Nanobody variants against a HEAT repeat domain-containing protein

Target, a HEAT repeat domain-containing protein: MSGPDIPLQAFAALLHSDNVATVCRALNMYQVAASYTRLSGGNPLEPLGGEVRLVAREILSRPPVEADEEIRAGFDHLSALNVLTSLAEPEDAELIARVLESTEDEQIRAVATLAAAAVRNQ

Starting nanobody: EVQLVESGGGLVQPGRSLTLSCAASGFTFSNAWMGWYRQAPGKQRELVAAIDLDFTFYADSVKGRFTISRDNAKNSIYLQMNSLRPEDTALYYCAAQLWRESIIFYWGQGTQVTVSS

The two are predicted to dock like this:
Amino acid sequence: MSGPDIPLQAFAALLHSDNVATVCRALNMYQVAASYTRLSGGNPLEPLGGEVRLVAREILSRPPVEADEEIRAGFDHLSALNVLTSLAEPEDAELIARVLESTEDEQIRAVATLAAAAVRNQ
Amino acid sequence: EVQLVESGGGLVQPGRSLTLSCAASGFTFSNAWMGWYRQAPGKQRELVAAIDLDFTFYADSVKGRFTISRDNAKNSIYLQMNSLRPEDTALYYCAAQLWRESIIFYWGQGTQVTVSS
Repeated sequence: MSGPDIPLQAFAALLHSDNVATVCRALNMYQVAASYTRLSGGNPLEPLGGEVRLVAREILSRPPVEADEEIRAGFDHLSALNVLTSLAEPEDAELIARVLESTEDEQIRAVATLAAAAVRNQ
Repeated sequence: EVQLVESGGGLVQPGRSLTLSCAASGFTFSNAWMGWYRQAPGKQRELVAAIDLDFTFYADSVKGRFTISRDNAKNSIYLQMNSLRPEDTALYYCAAQLWRESIIFYWGQGTQVTVSS
């Protein structure tokens, strides 16, 4: 018997959670599925890619989270930029640039630089 | 230091089963996305199965035959491989991403699975 598939509705519920750590987990699950998969039929989460991108944009429109017992400071921005390295569209360039100008976090700066490059190469 | 150590690979006949194990250390285990990847000669590395929380992912080619599981008390993940086929022959890698702290993947050295008559 196979293990359970991730139904798209269950993934969407994680993505739209009001708990930021849960949203970050969903973003990272998407990016893993997108980055290393050569699955027959492609990335199983691909139908939600547009929704993932919009959530990432919403996150980047707010200040990065402060650290707590569940999440490091700025991990929401880091996670959002991570998926944008795969999903960015040309209109995301300004938002990414604003994050680059405002961040003092070296990991966020590194991933934002990659996301900016991904937009430029489109 | 992050370490991932795979075991359980071997030579088996088609239709038989194997269980792969991956023991992890050097990080908080519950904070990791973990998975199994494989690479056959001349092919790109591909995701086989992954687990985070209660969510599991499987490649279409292994659904119904392979099961990933996680034991937080032993800091380990497992891959039960049933009904093995020659096309499952590959080097199998354990992988982890520490989603709370970093987006970097960590990889084990791999364990060989060979399915042949």

The site is mostly helical and includes target R25, M29, V32, Y36 and F75, plus a loop at E70 to R72. Numbering is sequential along each chain, without an antibody scheme. All structures are computed models, and the binding outcomes are predictions drawn from them. Each step is compared with the baseline, the best design so far.

1. Q: What does S102P do in CDR3? A: The modelled interface holds steady, and the baseline stays. Serine only grazes target F75, whereas proline meets L78 and S79 and makes a backbone hydrogen bond to N82. Contacts also shift elsewhere, with binder W99 losing target R25, so gains and losses may cancel.

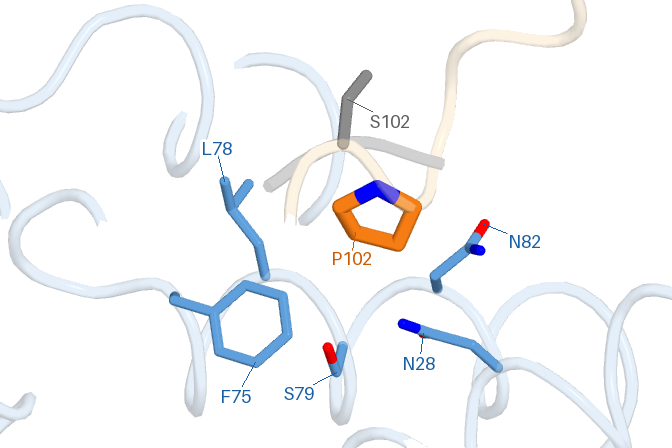
S102P near target F75, L78, S79 and N82, with the old binder laid onto the new pose (old side chain gray, new orange, target residues blue). The close-ups each come from a single predicted structure, whose polar contacts are dashed; some don't hold up in repeat predictions, and the text doesn't count them.

2. Q: How do D52S and L53Y fare together in CDR2? A: They are predicted to be harmful and are dropped. Binder D52 forms a salt bridge with target R25, which L53 also touches, but the variant cannot be placed reliably. Either the lost charge or the bulkier ring could be responsible.

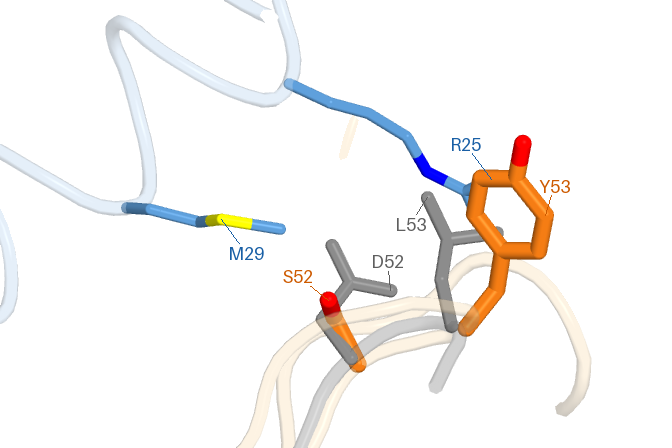
D52S and L53Y beside target R25 and M29, laid onto the baseline pose.

3. Q: What follows from F57I in CDR2? A: It is predicted to be harmless, and the baseline is unchanged. Phenylalanine touches target I6, M29 and L45, while isoleucine meets P44 and L45, apparently an even exchange of hydrophobic contacts.

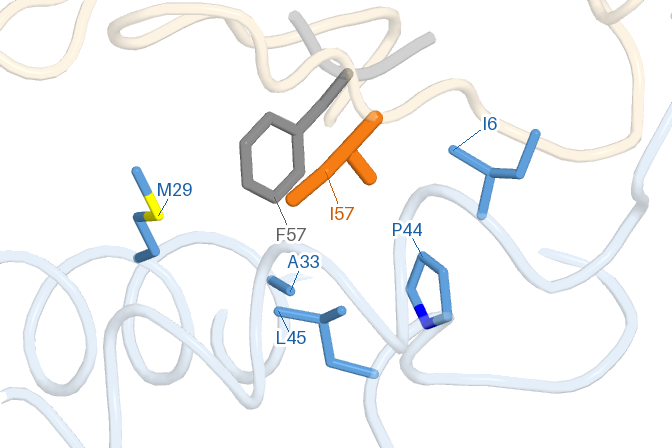
F57I among target I6, M29, P44 and L45.

4. Q: What if F57I is paired with W33L in CDR1? A: The modelled interface improves greatly, and both mutations enter the baseline. Where tryptophan touches target V32, the smaller leucine reaches N28, M29 and V32. Binder I57 now rests against target M29 and A33. Since F57I alone changes little, the gain probably comes from leucine fitting this helix better, by itself or in concert with isoleucine.

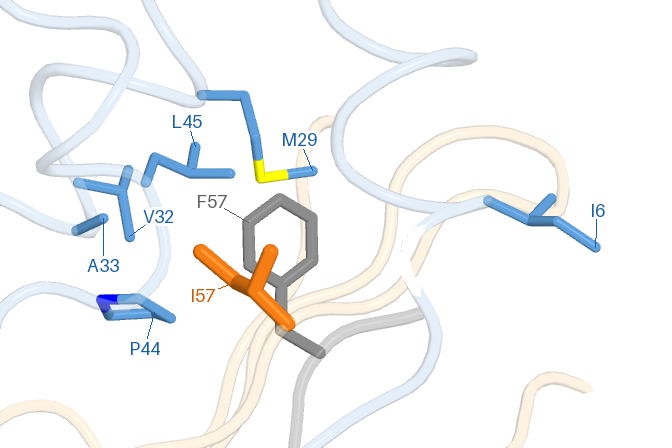
F57I near target M29, V32 and A33.

5. Q: What comes of A50M in CDR2 with R100M in CDR3? A: The pair is predicted to be very harmful and is discarded. In the baseline, binder A50 lightly brushes target M29 and V32, while R100 hydrogen-bonds to the target backbone at E70 and R72. The variant has no dependable placement, and this step cannot separate the two mutations.

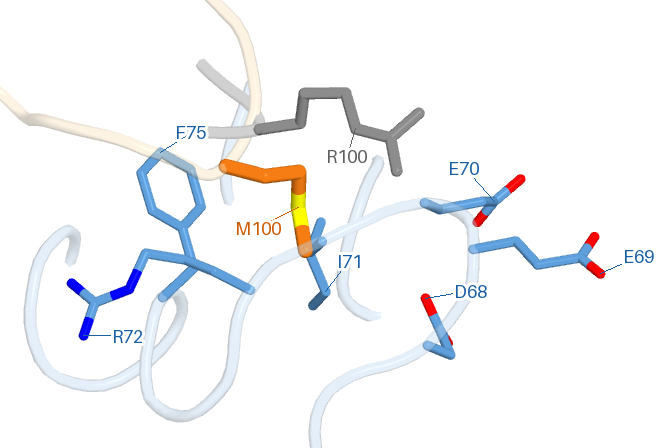
R100M beside target E70, I71 and R72, laid onto the baseline pose.

6. Q: How does I57T fare in CDR2? A: The modelled interface deteriorates sharply, so isoleucine stays. The variant's position is uncertain, but a smaller, polar threonine is plausibly a poor partner for nonpolar target M29 and A33.

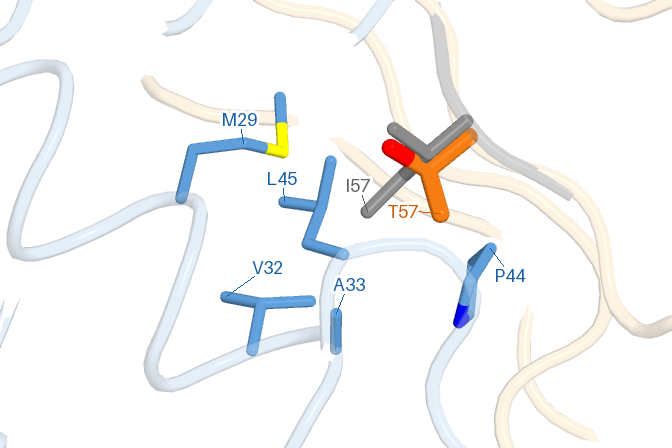
I57T near target M29, A33 and L45.

7. Q: What does A50I do in CDR2? A: It is predicted to be very harmful, and alanine is retained. No reliable binding arrangement emerges. Alanine already grazes target M29 and V32, so a branched side chain may crowd them, as methionine might in step 5.

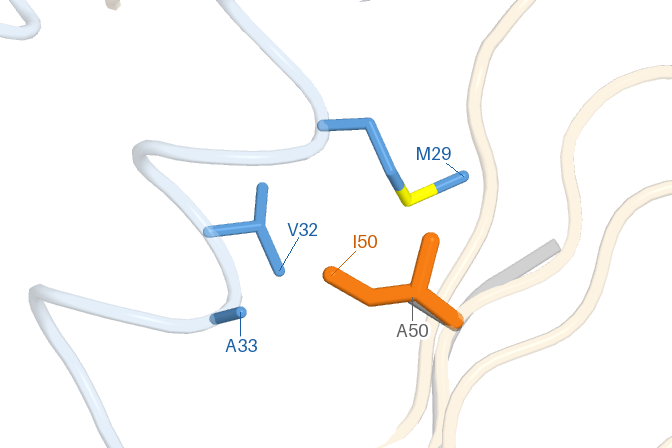
A50I beside target M29, V32 and A33, laid onto the baseline pose.

8. Q: What about I51F in CDR2 with E101Y in CDR3? A: The modelled interface deteriorates severely, and neither is kept. Binder I51 only skims target M29, as binder E101 does target R72, F75 and Q107. Either new ring might disturb its loop, but the complex is too uncertain to tell.

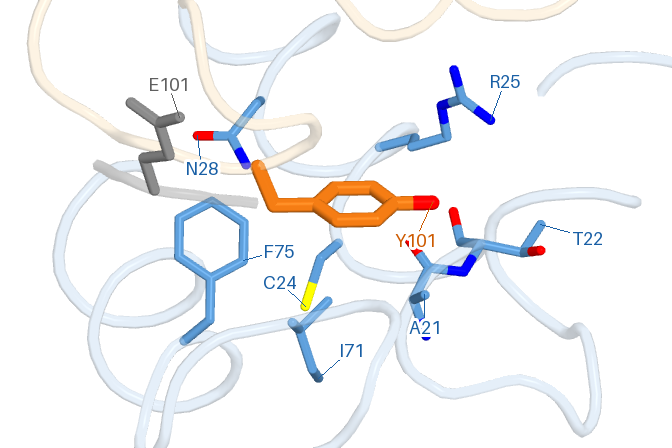
E101Y near target R25, N28, I71 and F75, laid onto the baseline pose.

9. Q: How do L33Y in CDR1 and E101W in CDR3 perform? A: Together they are predicted to be very harmful, so the baseline stands. The variant cannot be positioned with confidence. Tyrosine may spoil leucine's fit against target N28, M29 and V32, though replacing the lightly engaged glutamate with tryptophan could also be responsible.

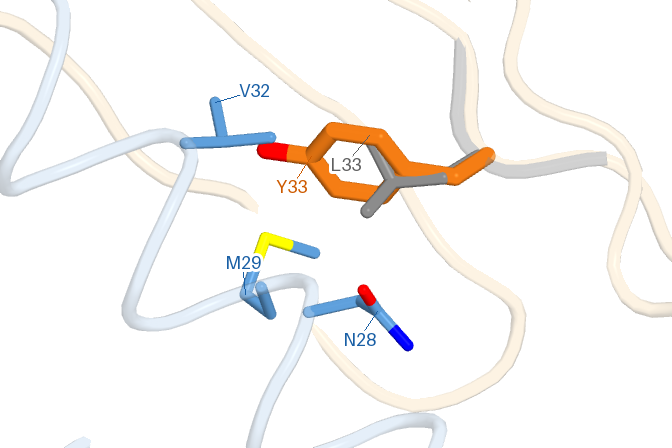
L33Y beside target N28, M29 and V32, laid onto the baseline pose.

10. Q: What follows from W99L in CDR3? A: The modelled interface improves greatly, giving a new baseline. Leucine keeps tryptophan's contacts with target R25 and F75 and gives up A21. The contacts alone do not explain the gain, though a smaller hydrophobic group may sit more easily here.

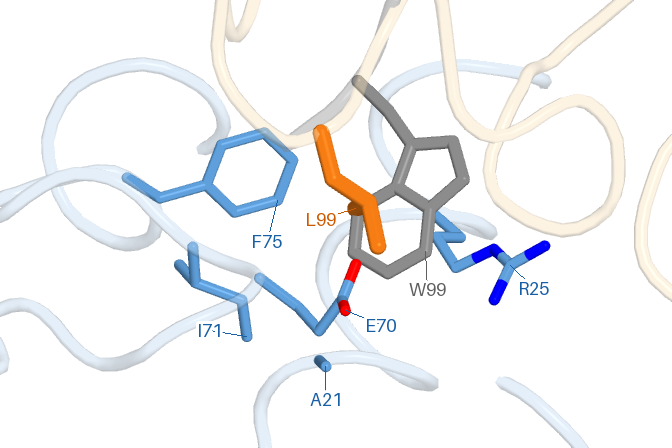
W99L among target A21, R25 and F75.

11. Q: What does L99G do at the same position? A: It is predicted to be very harmful, and leucine remains. Glycine makes no lasting target contact, and the nanobody sits differently. This suggests that a side chain against target R25 and F75 helps anchor it.

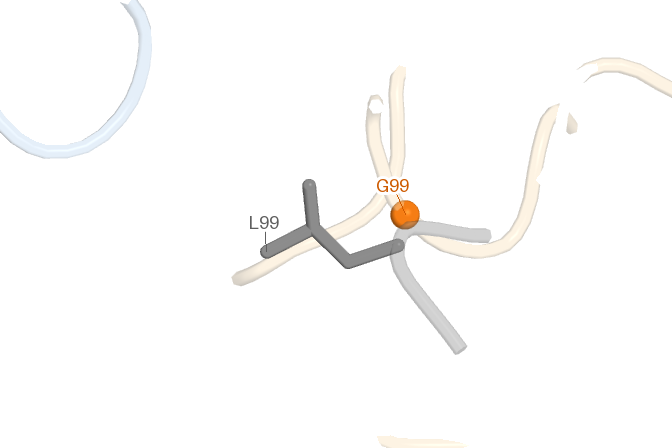
L99G, with the old binder laid onto the new pose and no target residue close enough to draw.

12. Q: How does L53E fare in CDR2? A: The modelled interface deteriorates sharply, and the mutation is dropped. Leucine lies against target R25, while the variant finds no trustworthy placement. Although glutamate could in principle pair with arginine, nonpolar packing seems to matter more here, and a charge beside binder D52 may be unfavorable.

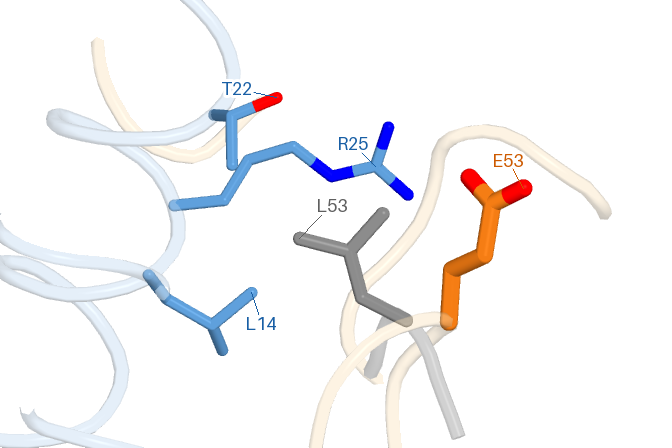
L53E near target L14, T22 and R25, laid onto the baseline pose.

13. Q: What comes of I57M in CDR2? A: It is predicted to be harmful and is not kept. Methionine retains target A33 but trades M29 and L45 for I6 and V32. Despite new contacts elsewhere, binder L33 loses target N28, and binder Y37 loses target V32 and Y36. The longer side chain may nudge the interface out of register.

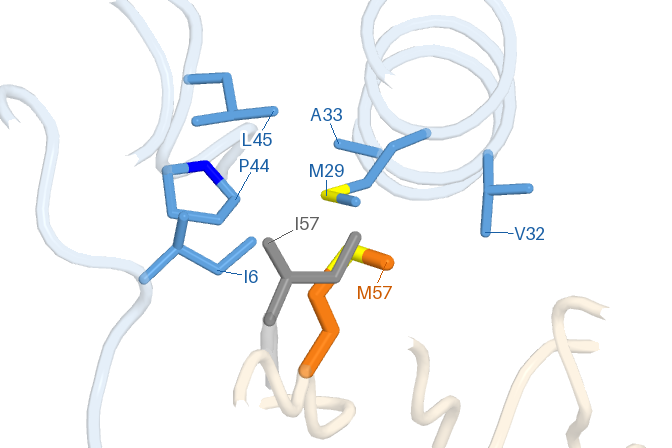
I57M among target I6, M29, V32, A33 and L45.

14. Q: What about T56L in CDR2? A: The modelled interface deteriorates, so threonine stays. Neither side chain touches the target consistently, leaving no direct explanation. Neighboring binder I57 loses target A33 and gains P44, which hints at an indirect effect.

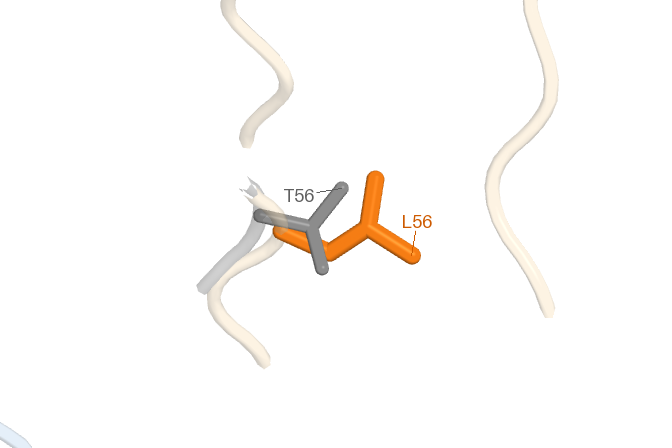
T56L, with no target residue close enough to draw.

15. Q: How does S102P perform on the current baseline? A: Again it is predicted to be harmless and is not carried forward. Proline rests against target F75 and L78, where serine only brushes R72 and F75, yet the added packing brings no clear benefit.

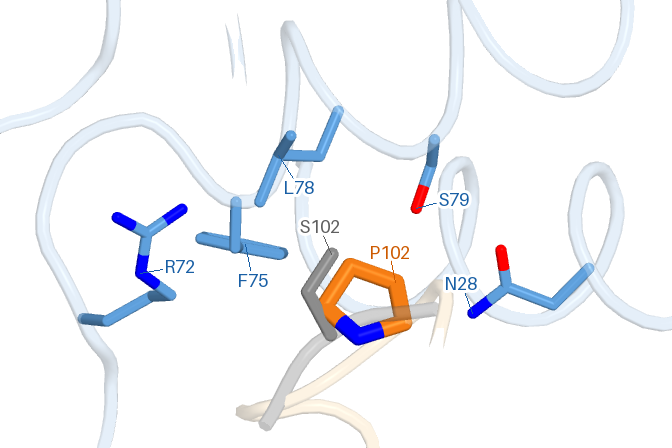
S102P near target R72, F75 and L78.

16. Q: What does R100S do in CDR3? A: It is predicted to be helpful and joins the baseline. Arginine's packing against target E70 gives way to a hydrogen bond between the two backbones. Binder D52 gains target M29, while some framework contacts disappear. A small polar residue may let CDR3 settle against the target loop.

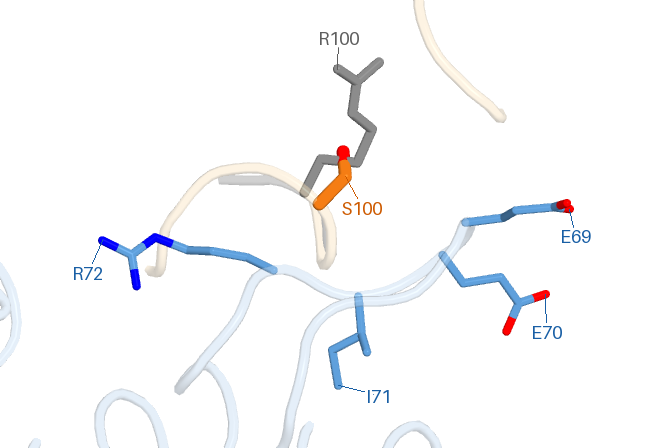
R100S beside target E69, E70, I71 and R72.

17. Q: What follows from S102R in CDR3? A: The modelled interface deteriorates severely, and serine is kept. In this baseline serine hydrogen-bonds to target Q107, whereas arginine only skims F75 and Q107. Binder E101 also loses its backbone hydrogen bond to target R72. Arginine's bulk, or its positive charge near R72, may displace the loop.

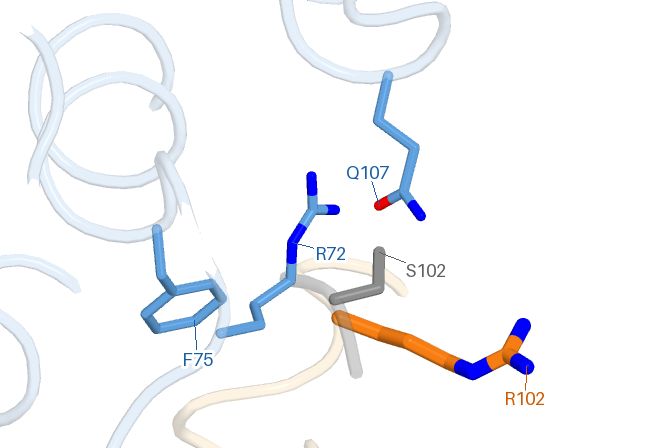
S102R near target R72, F75 and Q107.

The best design overall comes from step 16 and carries W33L, F57I, W99L and R100S. Its interface is modelled with confidence and is predicted to be far better than the starting one.

Final nanobody: EVQLVESGGGLVQPGRSLTLSCAASGFTFSNALMGWYRQAPGKQRELVAAIDLDFTIYADSVKGRFTISRDNAKNSIYLQMNSLRPEDTALYYCAAQLLSESIIFYWGQGTQVTVSS

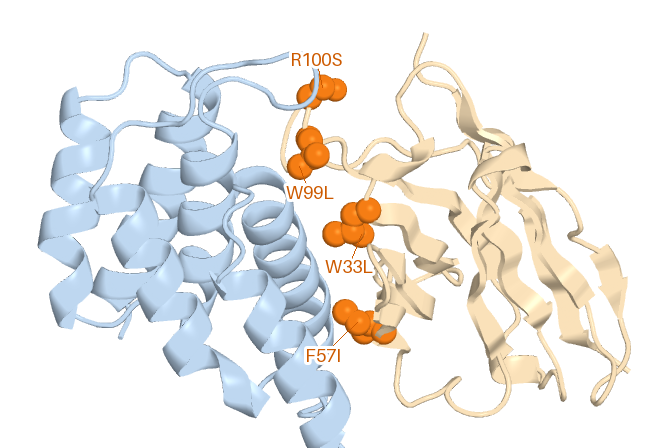
The final complex, with the target pale blue, the binder pale orange and side chains that differ from the start as orange spheres.

What does this target want from a binder? The predictions favor medium-sized aliphatic side chains along the target helix from R25 to A33. Binder L33 covers target N28, M29 and V32, binder I57 meets target M29 and A33, and binder L99 spans target R25 and F75. They also favor keeping binder D52 and L53, which offer target R25 a salt bridge and nonpolar packing.

Near the target loop, a small polar residue is favored at binder position 100, while 102 accepts serine or proline. Hydrophobic binder F55 and I103 cover patches around target L14 and L78 respectively, although no step tests them.

The predictions argue against extra bulk at binder position 50, glutamate at 53, leucine at 56, threonine or methionine at 57, glycine at 99 and arginine at 102. Throughout, a close fit appears to matter more than a large side chain.